Target, transcription elongation factor GreA from Campylobacterales (possibly one domain of it): MNKDLITKNGYEKIVKEFKDLLKEKSFWVKEKEIAAQLGDRSENAEYIAAKEQIRNCDKRLRFLDKIINNSEVIDISLIPHTKVNFGSKVVLEDLDTNEEKTFIIVGTFEVDINENKISNKSPFGRALLGKKIDDEFEFEINNRVYEYRVISIQEYNFE
Starting binder, a 79-residue minibinder: QDEEEIEELFKELFEEVEKASEGVKNPDARMKLMLILDAMMVAYEDGNYEQASSIKEEIDEETGREELIELFEELKEEQ

Computed backbone of the complex, before any changes:
Amino acid sequence: MNKDLITKNGYEKIVKEFKDLLKEKSFWVKEKEIAAQLGDRSENAEYIAAKEQIRNCDKRLRFLDKIINNSEVIDISLIPHTKVNFGSKVVLEDLDTNEEKTFIIVGTFEVDINENKISNKSPFGRALLGKKIDDEFEFEINNRVYEYRVISIQEYNFE
Amino acid sequence: QDEEEIEELFKELFEEVEKASEGVKNPDARMKLMLILDAMMVAYEDGNYEQASSIKEEIDEETGREELIELFEELKEEQ
Repeated sequence: MNKDLITKNGYEKIVKEFKDLLKEKSFWVKEKEIAAQLGDRSENAEYIAAKEQIRNCDKRLRFLDKIINNSEVIDISLIPHTKVNFGSKVVLEDLDTNEEKTFIIVGTFEVDINENKISNKSPFGRALLGKKIDDEFEFEINNRVYEYRVISIQEYNFE
Repeated sequence: QDEEEIEELFKELFEEVEKASEGVKNPDARMKLMLILDAMMVAYEDGNYEQASSIKEEIDEETGREELIELFEELKEEQ
């Protein structure tokens, strides 16, 4: 089975969220018990809300558990970044504007549009993988065309 | 049921992005559009409700879904 890739940093964040959700669930279980002691459970807004929050926690916990158990953790310091690879920080020149833009190749669960973190499995991530410095390429998505040249490739440094 | 909700969510998101992106020429807005579409494509291909919710939450946090058009118009003024 092909596993999804995740950076060491991303994996640590997933594990932390899992642990925090266990604490949140525990809080809502206590709230549900308190509300139940006040009587009429079927009409108790606090009971119903707590029950729904527990459900939301469990749904998220199941999802995170799958990531934890099915993802391949990559230490990006142990792989080469001479060509665009998983965990590469890639600086591109936009050939239409002559501006430089930076993108980071991460796992799908680590995508962050605001920080220009893109999935290694996405159309753009796939277009970048394997590129070398000075490669020029065209990328098309939704009938929009983007033209780039690779300026630099290096290991991304998670602070 | 959850599968049908995911399809509806993506249909709404794609329609909203296409509508908001009509005539966009600002380079920063064009890049943000590309990244949004790129993220949406991987989530759609995976059928991943949790990832779709994460993408939606990020978009809503930044701009609000109903204000997406205003975001693209404002992006040309961003440094």

The binder was modelled against a face of GreA built from several strands, a helix carrying Phe63, a short helix around Phe109 and another around Phe124. Nonpolar and aromatic target residues (Phe103, Ile113, Phe124, Phe139, Ile141, Tyr146) were interspersed with charged ones (Glu99, Lys101, Lys121, Arg126, Arg144).

The binder's helix 2 supplied most of the contacts. Its Met31, Met34, Leu35 and Leu37 met the nonpolar surface, while Asp28, Glu45 and Asp46 paired with target Lys101, Arg126 and Lys121. Helix 1 reached Arg144 through Ser21, and helix 3 ran past Phe63, Thr108 and Asn114.

Every structure and outcome here is a model's computed opinion of the interface, not a laboratory measurement. Whether any of these designs really binds is unknown. Each design was compared with the parent sequence, the best one so far.

Design 1: L33K/M34E/E45A/E62K

This design carried four mutations, L33K, M34E and E45A in helix 2 and E62K in helix 3, and it scored far below the parent sequence, which was kept. In the parent, binder Leu33 lay against target Arg144, and Met34 sat among Phe103, Phe124, Phe139 and Tyr146. Glu45 formed a salt bridge with Arg126, and Glu62 hydrogen-bonded to Asn114. The model could not place the new binder with confidence, so no replacement contacts can be described. A likely contributor is M34E, which would set a charge among aromatic rings, but the four mutations were not separated.

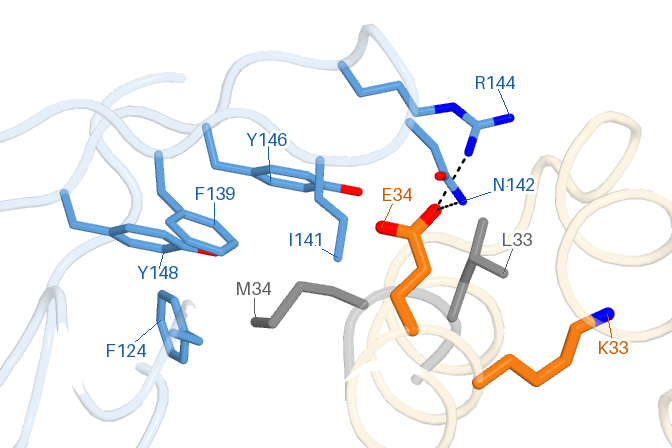
Close-up of M34E and L33K, with the old side chains in gray, the new ones in orange and target residues, including Phe124, Phe139, Arg144 and Tyr146, in blue. Throughout, dashed lines are the polar contacts of just the one model drawn; the text follows the consensus of the predictions, so the two can differ.

Design 2: S21F

The single mutation S21F, in helix 1, came out ahead in the prediction and became the new parent sequence. Binder Ser21 had hydrogen-bonded to target Arg144 through both its backbone and its side chain. Phe21 gave up those bonds and lay against Arg144 instead. An aromatic ring can sit favorably against an arginine side chain, which may be why the trade paid. Other contacts shifted too: binder Lys32 gained a hydrogen bond to Asn114 and Leu35 reached Phe124, while Pro27 lost Thr97 and Arg30 lost its hydrogen bonds to Val145 and Tyr146.

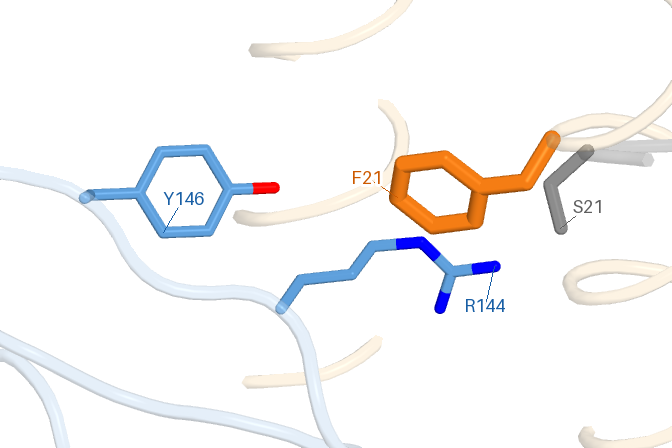
Close-up of S21F beside target Arg144 and Tyr146.

Design 3: E50D

E50D, at the start of helix 3, scored level with the parent sequence and was not carried forward. Binder Glu50 had only grazed target Phe63, and the shorter Asp50 made no lasting contact with the target. Both side chains carry the same negative charge, and so little contact was at stake that an even result is unsurprising.

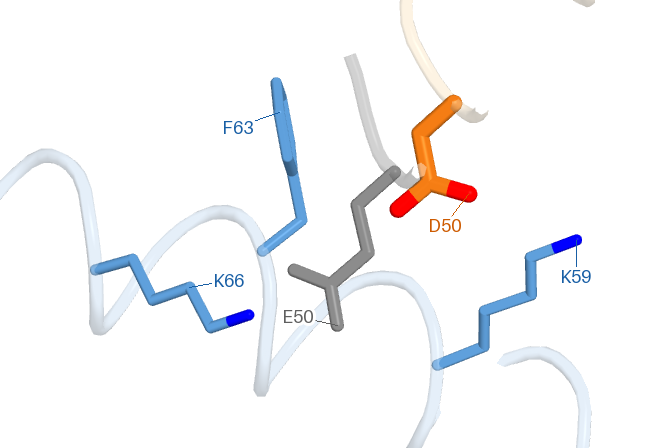
Close-up of E50D near target Lys59, Phe63 and Lys66.

Design 4: E58Q

With E58Q, in helix 3, the design was predicted to bind about as well as the parent sequence, which stayed in place. Binder Glu58 had no steady partner on the target. Gln58 gained one: its side chain hydrogen-bonded to the backbone of target Val111 and Ile113. Glutamine is also uncharged, which could suit a spot close to target Asp112. Even so, the new bonds brought no clear gain, and the contacts do not show why.

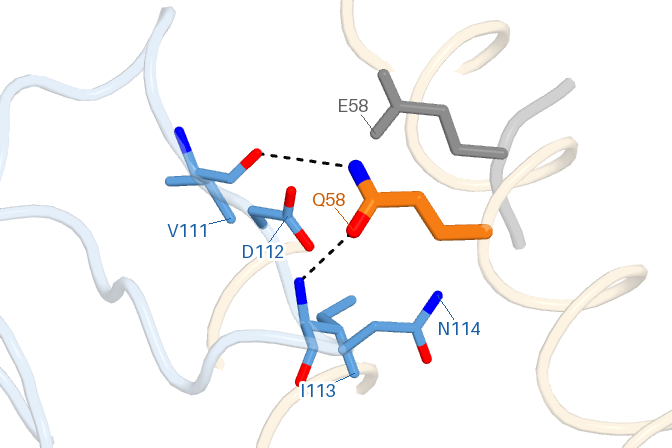
Close-up of E58Q near target Val111, Asp112, Ile113 and Asn114, with the old binder laid onto the new pose.

Design 5: R30L/L35R/S54A/E67Q

This design combined R30L and L35R in helix 2 with S54A and E67Q in helix 3, and it was inferior by the score, by a large margin. The parent sequence was retained. There, binder Leu35 touched Phe103, Ile113, Asn116 and Phe124 on the target, and Arg30 lay near Arg144, a pairing of like charges. Ser54 and Glu67 had no steady target contact. No trustworthy placement emerged for the new binder. L35R, which would push a charge into a largely nonpolar patch, is a plausible cause, though the group was never split.

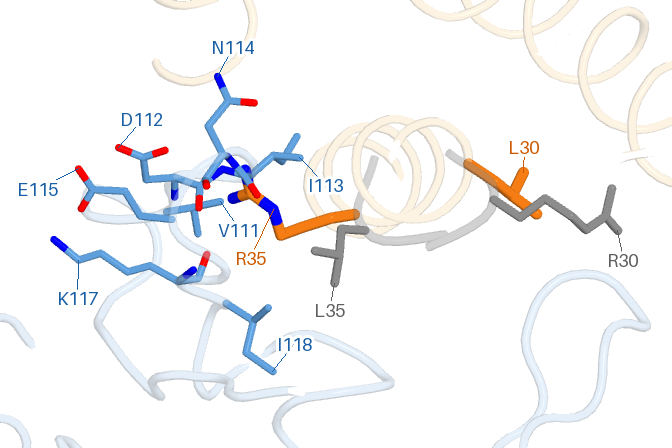
Close-up of L35R and R30L, with the variant laid onto the earlier design's pose and target residues including Ile113, Asn114 and Ile118 drawn.

Design 6: E67G

The mutation E67G, in helix 3, left the score essentially unchanged, and the parent sequence remained. Neither Glu67 nor Gly67 had a steady contact with the target, which probably explains the flat result. The one recorded shift was elsewhere: binder Glu58 now sat near target Asp112, two negative charges close together.

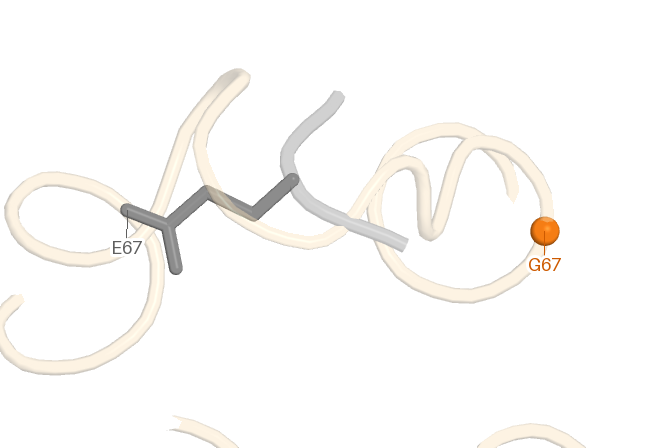
Close-up of E67G, with the old binder laid onto the new pose and no target residue close enough to be drawn.

Design 7: F21Y/L37R/T63G/E67L

Here F21Y in helix 1 and L37R in helix 2 were joined by T63G and E67L in helix 3, and the design was expected to be a much weaker binder than the parent sequence, which was kept. Binder Phe21 had rested against target Arg144, and Leu37 against Ile141 and Asn142. Thr63 and Glu67 had no steady contact. The model again gave no dependable pose. L37R may have hurt by bringing a charge to the surface around Ile141, but the data cannot assign blame, and they leave tyrosine at position 21 unjudged.

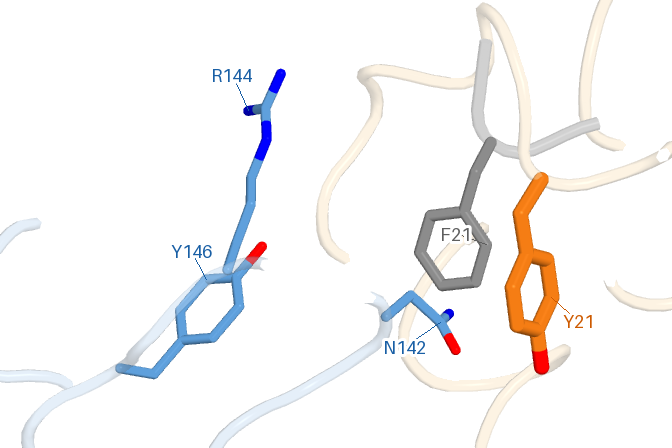
Close-up of F21Y near target Asn142, Arg144 and Tyr146.

Design 8: L35I

L35I, a lone mutation in the middle of helix 2, came out behind in the prediction, so the parent sequence stood. Binder Leu35 had touched target Phe103, Ile113, Asn116 and Phe124. Ile35 kept the first three but lost Phe124. The two side chains are equally greasy and differ in shape, so shape seems to matter here, and the missing Phe124 contact fits the drop.

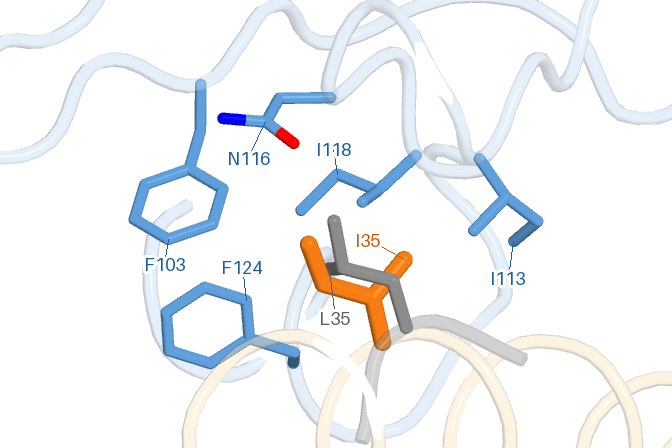
Close-up of L35I among target Phe103, Ile113, Asn116, Ile118 and Phe124.

Design 9: E22D/Q51Y/E58Q/E62V

This design changed the loop after helix 1 with E22D and helix 3 with Q51Y, E58Q and E62V. It scored above the parent sequence and replaced it.

Binder Gln51 had only brushed target Thr108. Tyr51 lay against Phe63, Thr108 and Phe109, and its side chain hydrogen-bonded to the backbone of Thr108. Gln58 again bonded to the backbone of Val111 and Ile113, and Val62 met Ile113, where Glu62 had held no steady contact. Position 22 touched nothing before or after.

Tyrosine's aromatic ring suits a spot between two phenylalanines, so Q51Y is a reasonable candidate for much of the gain. E58Q had scored level alone in the earlier parent, but the other three mutations were not isolated. Elsewhere, binder Pro27 regained Thr97 and Arg30 regained its backbone bond to Tyr146. Lys32 exchanged its bond to Asn114 for one to the backbone of Ile113, while Leu35 lost Ile113 and Val42 lost Thr108.

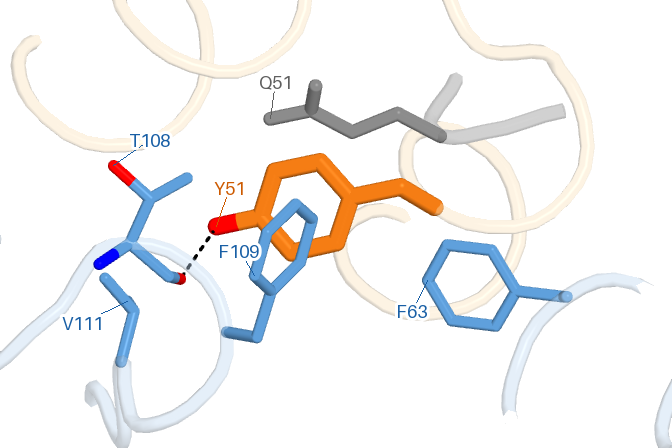
Close-up of Q51Y near target Phe63, Thr108, Phe109 and Val111.

Design 10: S53Q

S53Q, in helix 3, was predicted to perform on a par with the parent sequence and was not adopted. Ser53 had no steady contact with the target, and neither did the longer Gln53. Swapping one polar residue for another away from the interface would be expected to change little.

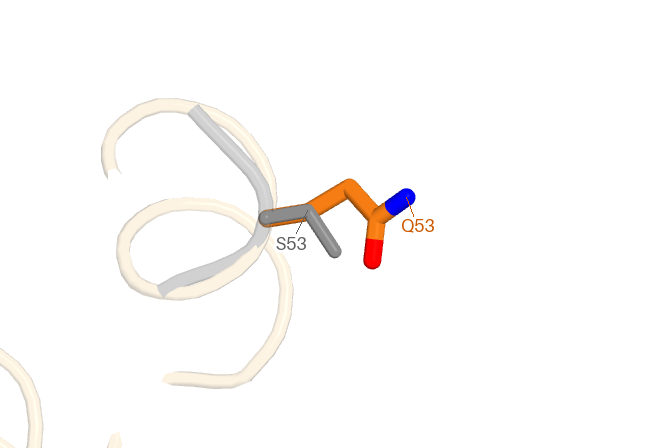
Close-up of S53Q, with no target residue close enough to be drawn.

Design 11: P27R/L33P/L35W/V62Y

Three mutations in helix 2, P27R, L33P and L35W, were combined with V62Y in helix 3, and the score fell far below that of the parent sequence, which held its place. In the parent, binder Pro27 touched target Thr97, Leu33 touched Arg144, Leu35 touched Phe103 and Asn116, and Val62 touched Ile113. None of the replacements could be placed reliably. L33P is a strong suspect, since proline tends to disrupt the middle of a helix, but the other three may have contributed.

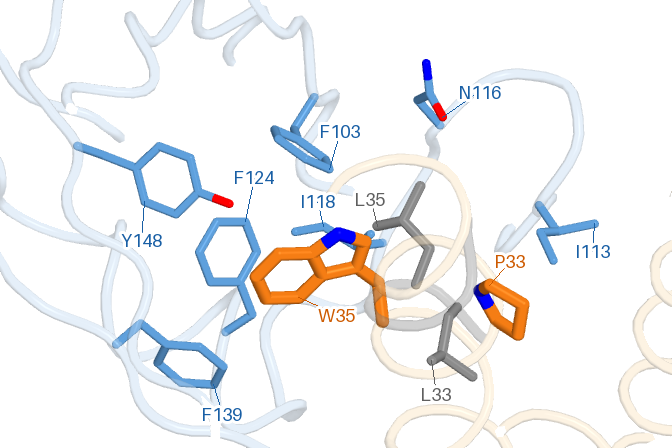
Close-up of L35W and L33P, with target residues including Phe103, Asn116, Phe124 and Phe139 drawn.

Design 12: L35A/E45R/N48L/Y51R

The mutations were L35A and E45R in helix 2, N48L in the following loop and Y51R in helix 3. By the score this design was vastly inferior, and the parent sequence was kept. Binder Leu35 had contacted target Phe103 and Asn116, Glu45 had formed a salt bridge with Arg126, Asn48 had touched Phe63, and Tyr51 had engaged Phe63, Thr108 and Phe109. The pose was too uncertain to read. E45R would turn an attraction to Arg126 into a repulsion, which may be part of the story, but the mutations arrived together.

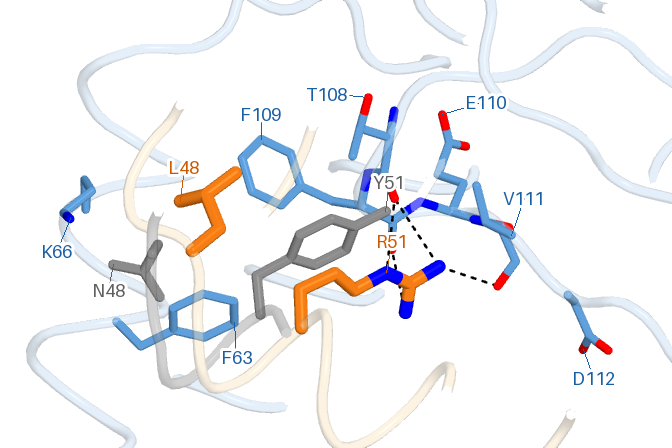
Close-up of Y51R and N48L, with target residues including Phe63, Thr108 and Phe109 drawn.

Design 13: F14D/D38L/N48Y/Q58N

This design paired F14D in helix 1 with D38L in helix 2, N48Y in the loop and Q58N in helix 3. It was expected to be a far weaker binder, and the parent sequence stayed. There, binder Phe14 lay against target Asn142 and Asn48 against Phe63, while Gln58 bonded to the backbone of Val111 and Ile113. Asp38 hydrogen-bonded to Ser122 and to the backbone of Phe124. Leucine's side chain cannot form such bonds, so D38L probably cost something. With no confident placement and four mutations at once, its share is unknown.

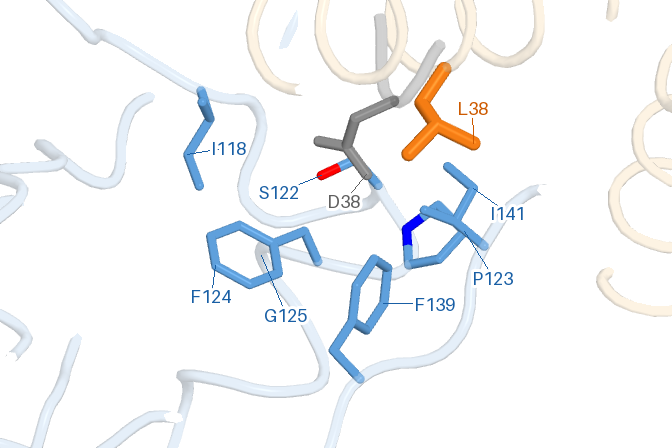
Close-up of D38L, with target residues including Ser122, Pro123 and Phe124 drawn.

Design 14: M31Q

M31Q, in helix 2, made no real difference to the score, and the parent sequence was retained. Binder Met31 had touched Lys101, Phe103 and Asn116 on the target. Gln31 kept the first two and lost Asn116, and Arg30 next door lost its backbone hydrogen bond to Tyr146. Glutamine is polar but similar in length to methionine, which may be why most of the contact survived.

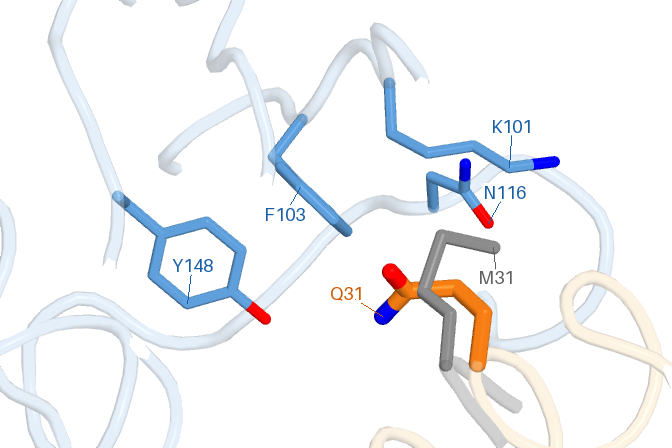
Close-up of M31Q near target Lys101, Phe103, Asn116 and Tyr148.

Design 15: E57D

With E57D, in helix 3, prediction put the design neither ahead of nor behind the parent sequence, which was kept. Glu57 and Asp57 both lacked a steady target contact, and the charge was unchanged. The interface therefore had little reason to respond.

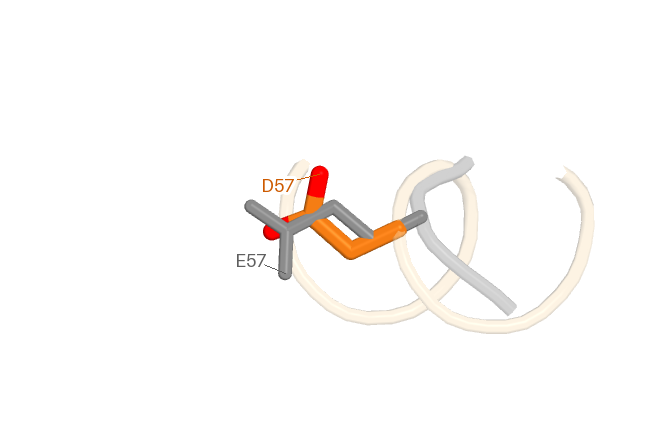
Close-up of E57D, with no target residue close enough to be drawn.

Design 16: M34Q/L35V/L37V/E50S

M34Q, L35V and L37V altered helix 2 and E50S altered helix 3, and the design came out far behind in the prediction. The parent sequence was unchanged. Its Met34 sat among target Phe103, Phe124, Phe139 and Tyr146, Leu35 met Phe103 and Asn116, Leu37 met Ile141, and Glu50 met Phe63. No pose could be trusted for the replacements. The three helix 2 mutations would make that surface smaller or more polar, a plausible reason for the fall, though their separate effects are unknown.

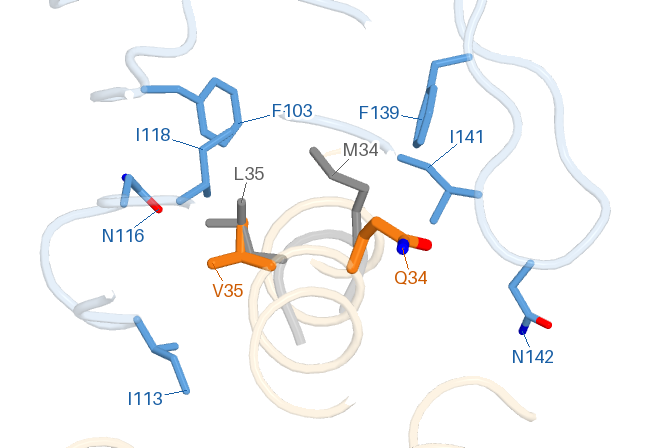
Close-up of M34Q and L35V, with target residues including Phe103, Asn116, Phe139 and Ile141 drawn.

Design 17: R30F

R30F, in helix 2, scored below the parent sequence and was not carried forward. Binder Arg30 had made a backbone hydrogen bond to target Tyr146. Phe30 lost it and kept only a faint contact with that residue. Binder Val42 also lost Lys121, and Asp46 no longer sat near Asp4. The lost bond cannot be the whole explanation, because M31Q lost it too without a penalty. Phenylalanine's lack of charge and polarity may suit this spot poorly.

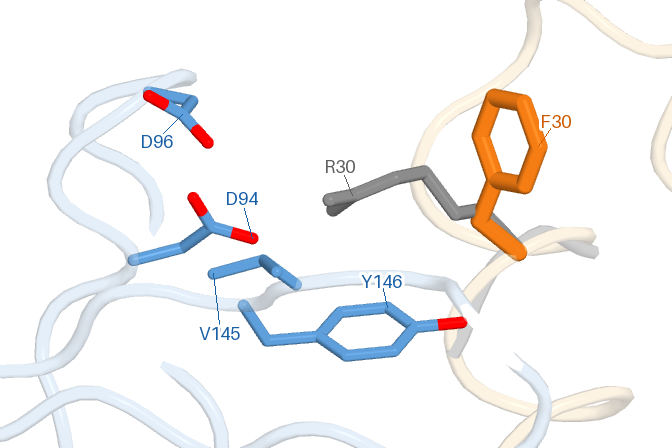
Close-up of R30F near target Asp94, Asp96, Val145 and Tyr146.

Design 18: D28Y

D28Y, near the start of helix 2, was rated equal to the parent sequence, which remained. Binder Asp28 had formed a salt bridge with target Lys101 while sitting close to the like-charged Glu99. Tyr28 had no steady contact. Losing an attraction and a repulsion together may have roughly cancelled out.

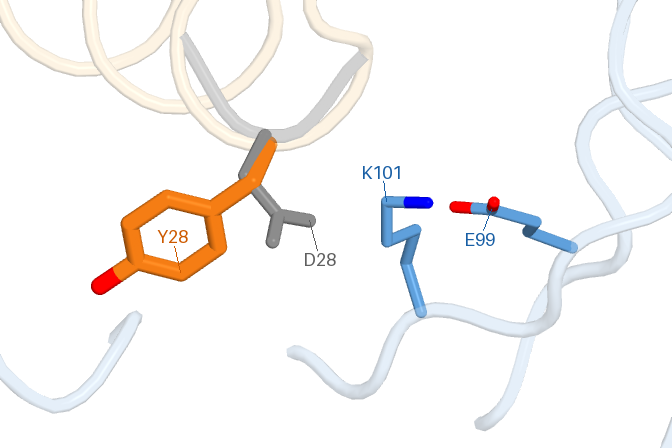
Close-up of D28Y near target Glu99 and Lys101.

Design 19: L33M

The mutation L33M, in helix 2, yielded no meaningful change in score, and the parent sequence was kept. Binder Leu33 had rested against target Arg144, whereas Met33 made only slight contact with it. Both side chains are nonpolar and of similar size, which fits the small effect.

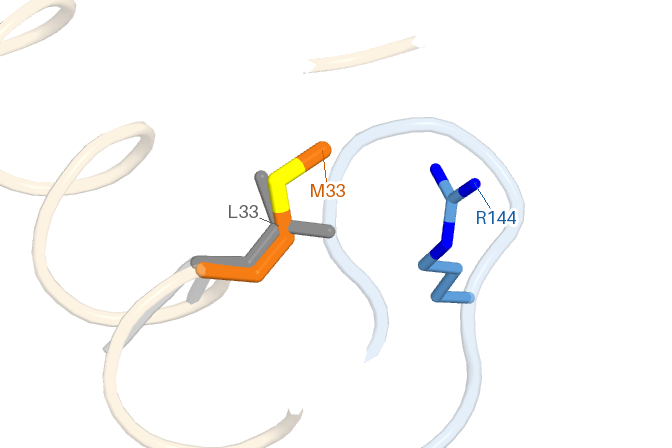
Close-up of L33M beside target Arg144.

The final sequence

The best design was the starting binder with S21F, E22D, Q51Y, E58Q and E62V. It scored far above the start, with a confidently predicted interface.

Final binder: QDEEEIEELFKELFEEVEKAFDGVKNPDARMKLMLILDAMMVAYEDGNYEYASSIKEQIDEVTGREELIELFEELKEEQ

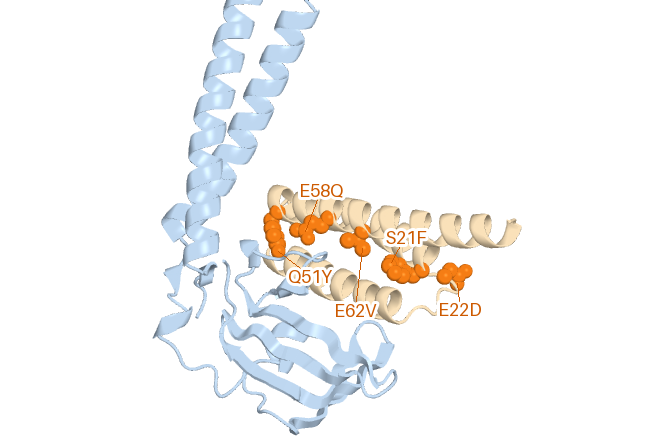
The whole final complex, with the target in pale blue, the binder in pale orange and the side chains that differ from the start shown as orange spheres.

What this target wants from a binder

The predictions favor a nonpolar ridge along helix 2. Met34, Leu35 and Leu37 face target Phe103, Phe139, Ile141 and Tyr146. Leucine at 35 has the clearest support, since even isoleucine scored worse alone. Polar or charged replacements at 34 and 37 appeared only in groups that failed, so caution there is sensible but unproven.

Around that ridge, the predictions favor an aromatic side chain at 21, against Arg144. They also favor the helix 3 set of Tyr51, Gln58 and Val62, facing Phe63, Phe109 and Ile113. That set was accepted together with E22D, and only E58Q was tested alone, with no clear gain. Arginine at 30 was preferred to phenylalanine.

Acids at 38 and 45 suit the hydrogen bonds near Phe124 and the salt bridge with Arg126, although their replacements were tested only in groups. Positions 28, 31, 33 and 50 each tolerated one mild or contact-losing change, and 53, 57 and 67 lay away from the target and accepted single changes freely.

The things to avoid are charges on the nonpolar ridge, proline within helix 2, and positive charge facing Arg126. These are cautions drawn from chemistry and from grouped failures, not isolated results.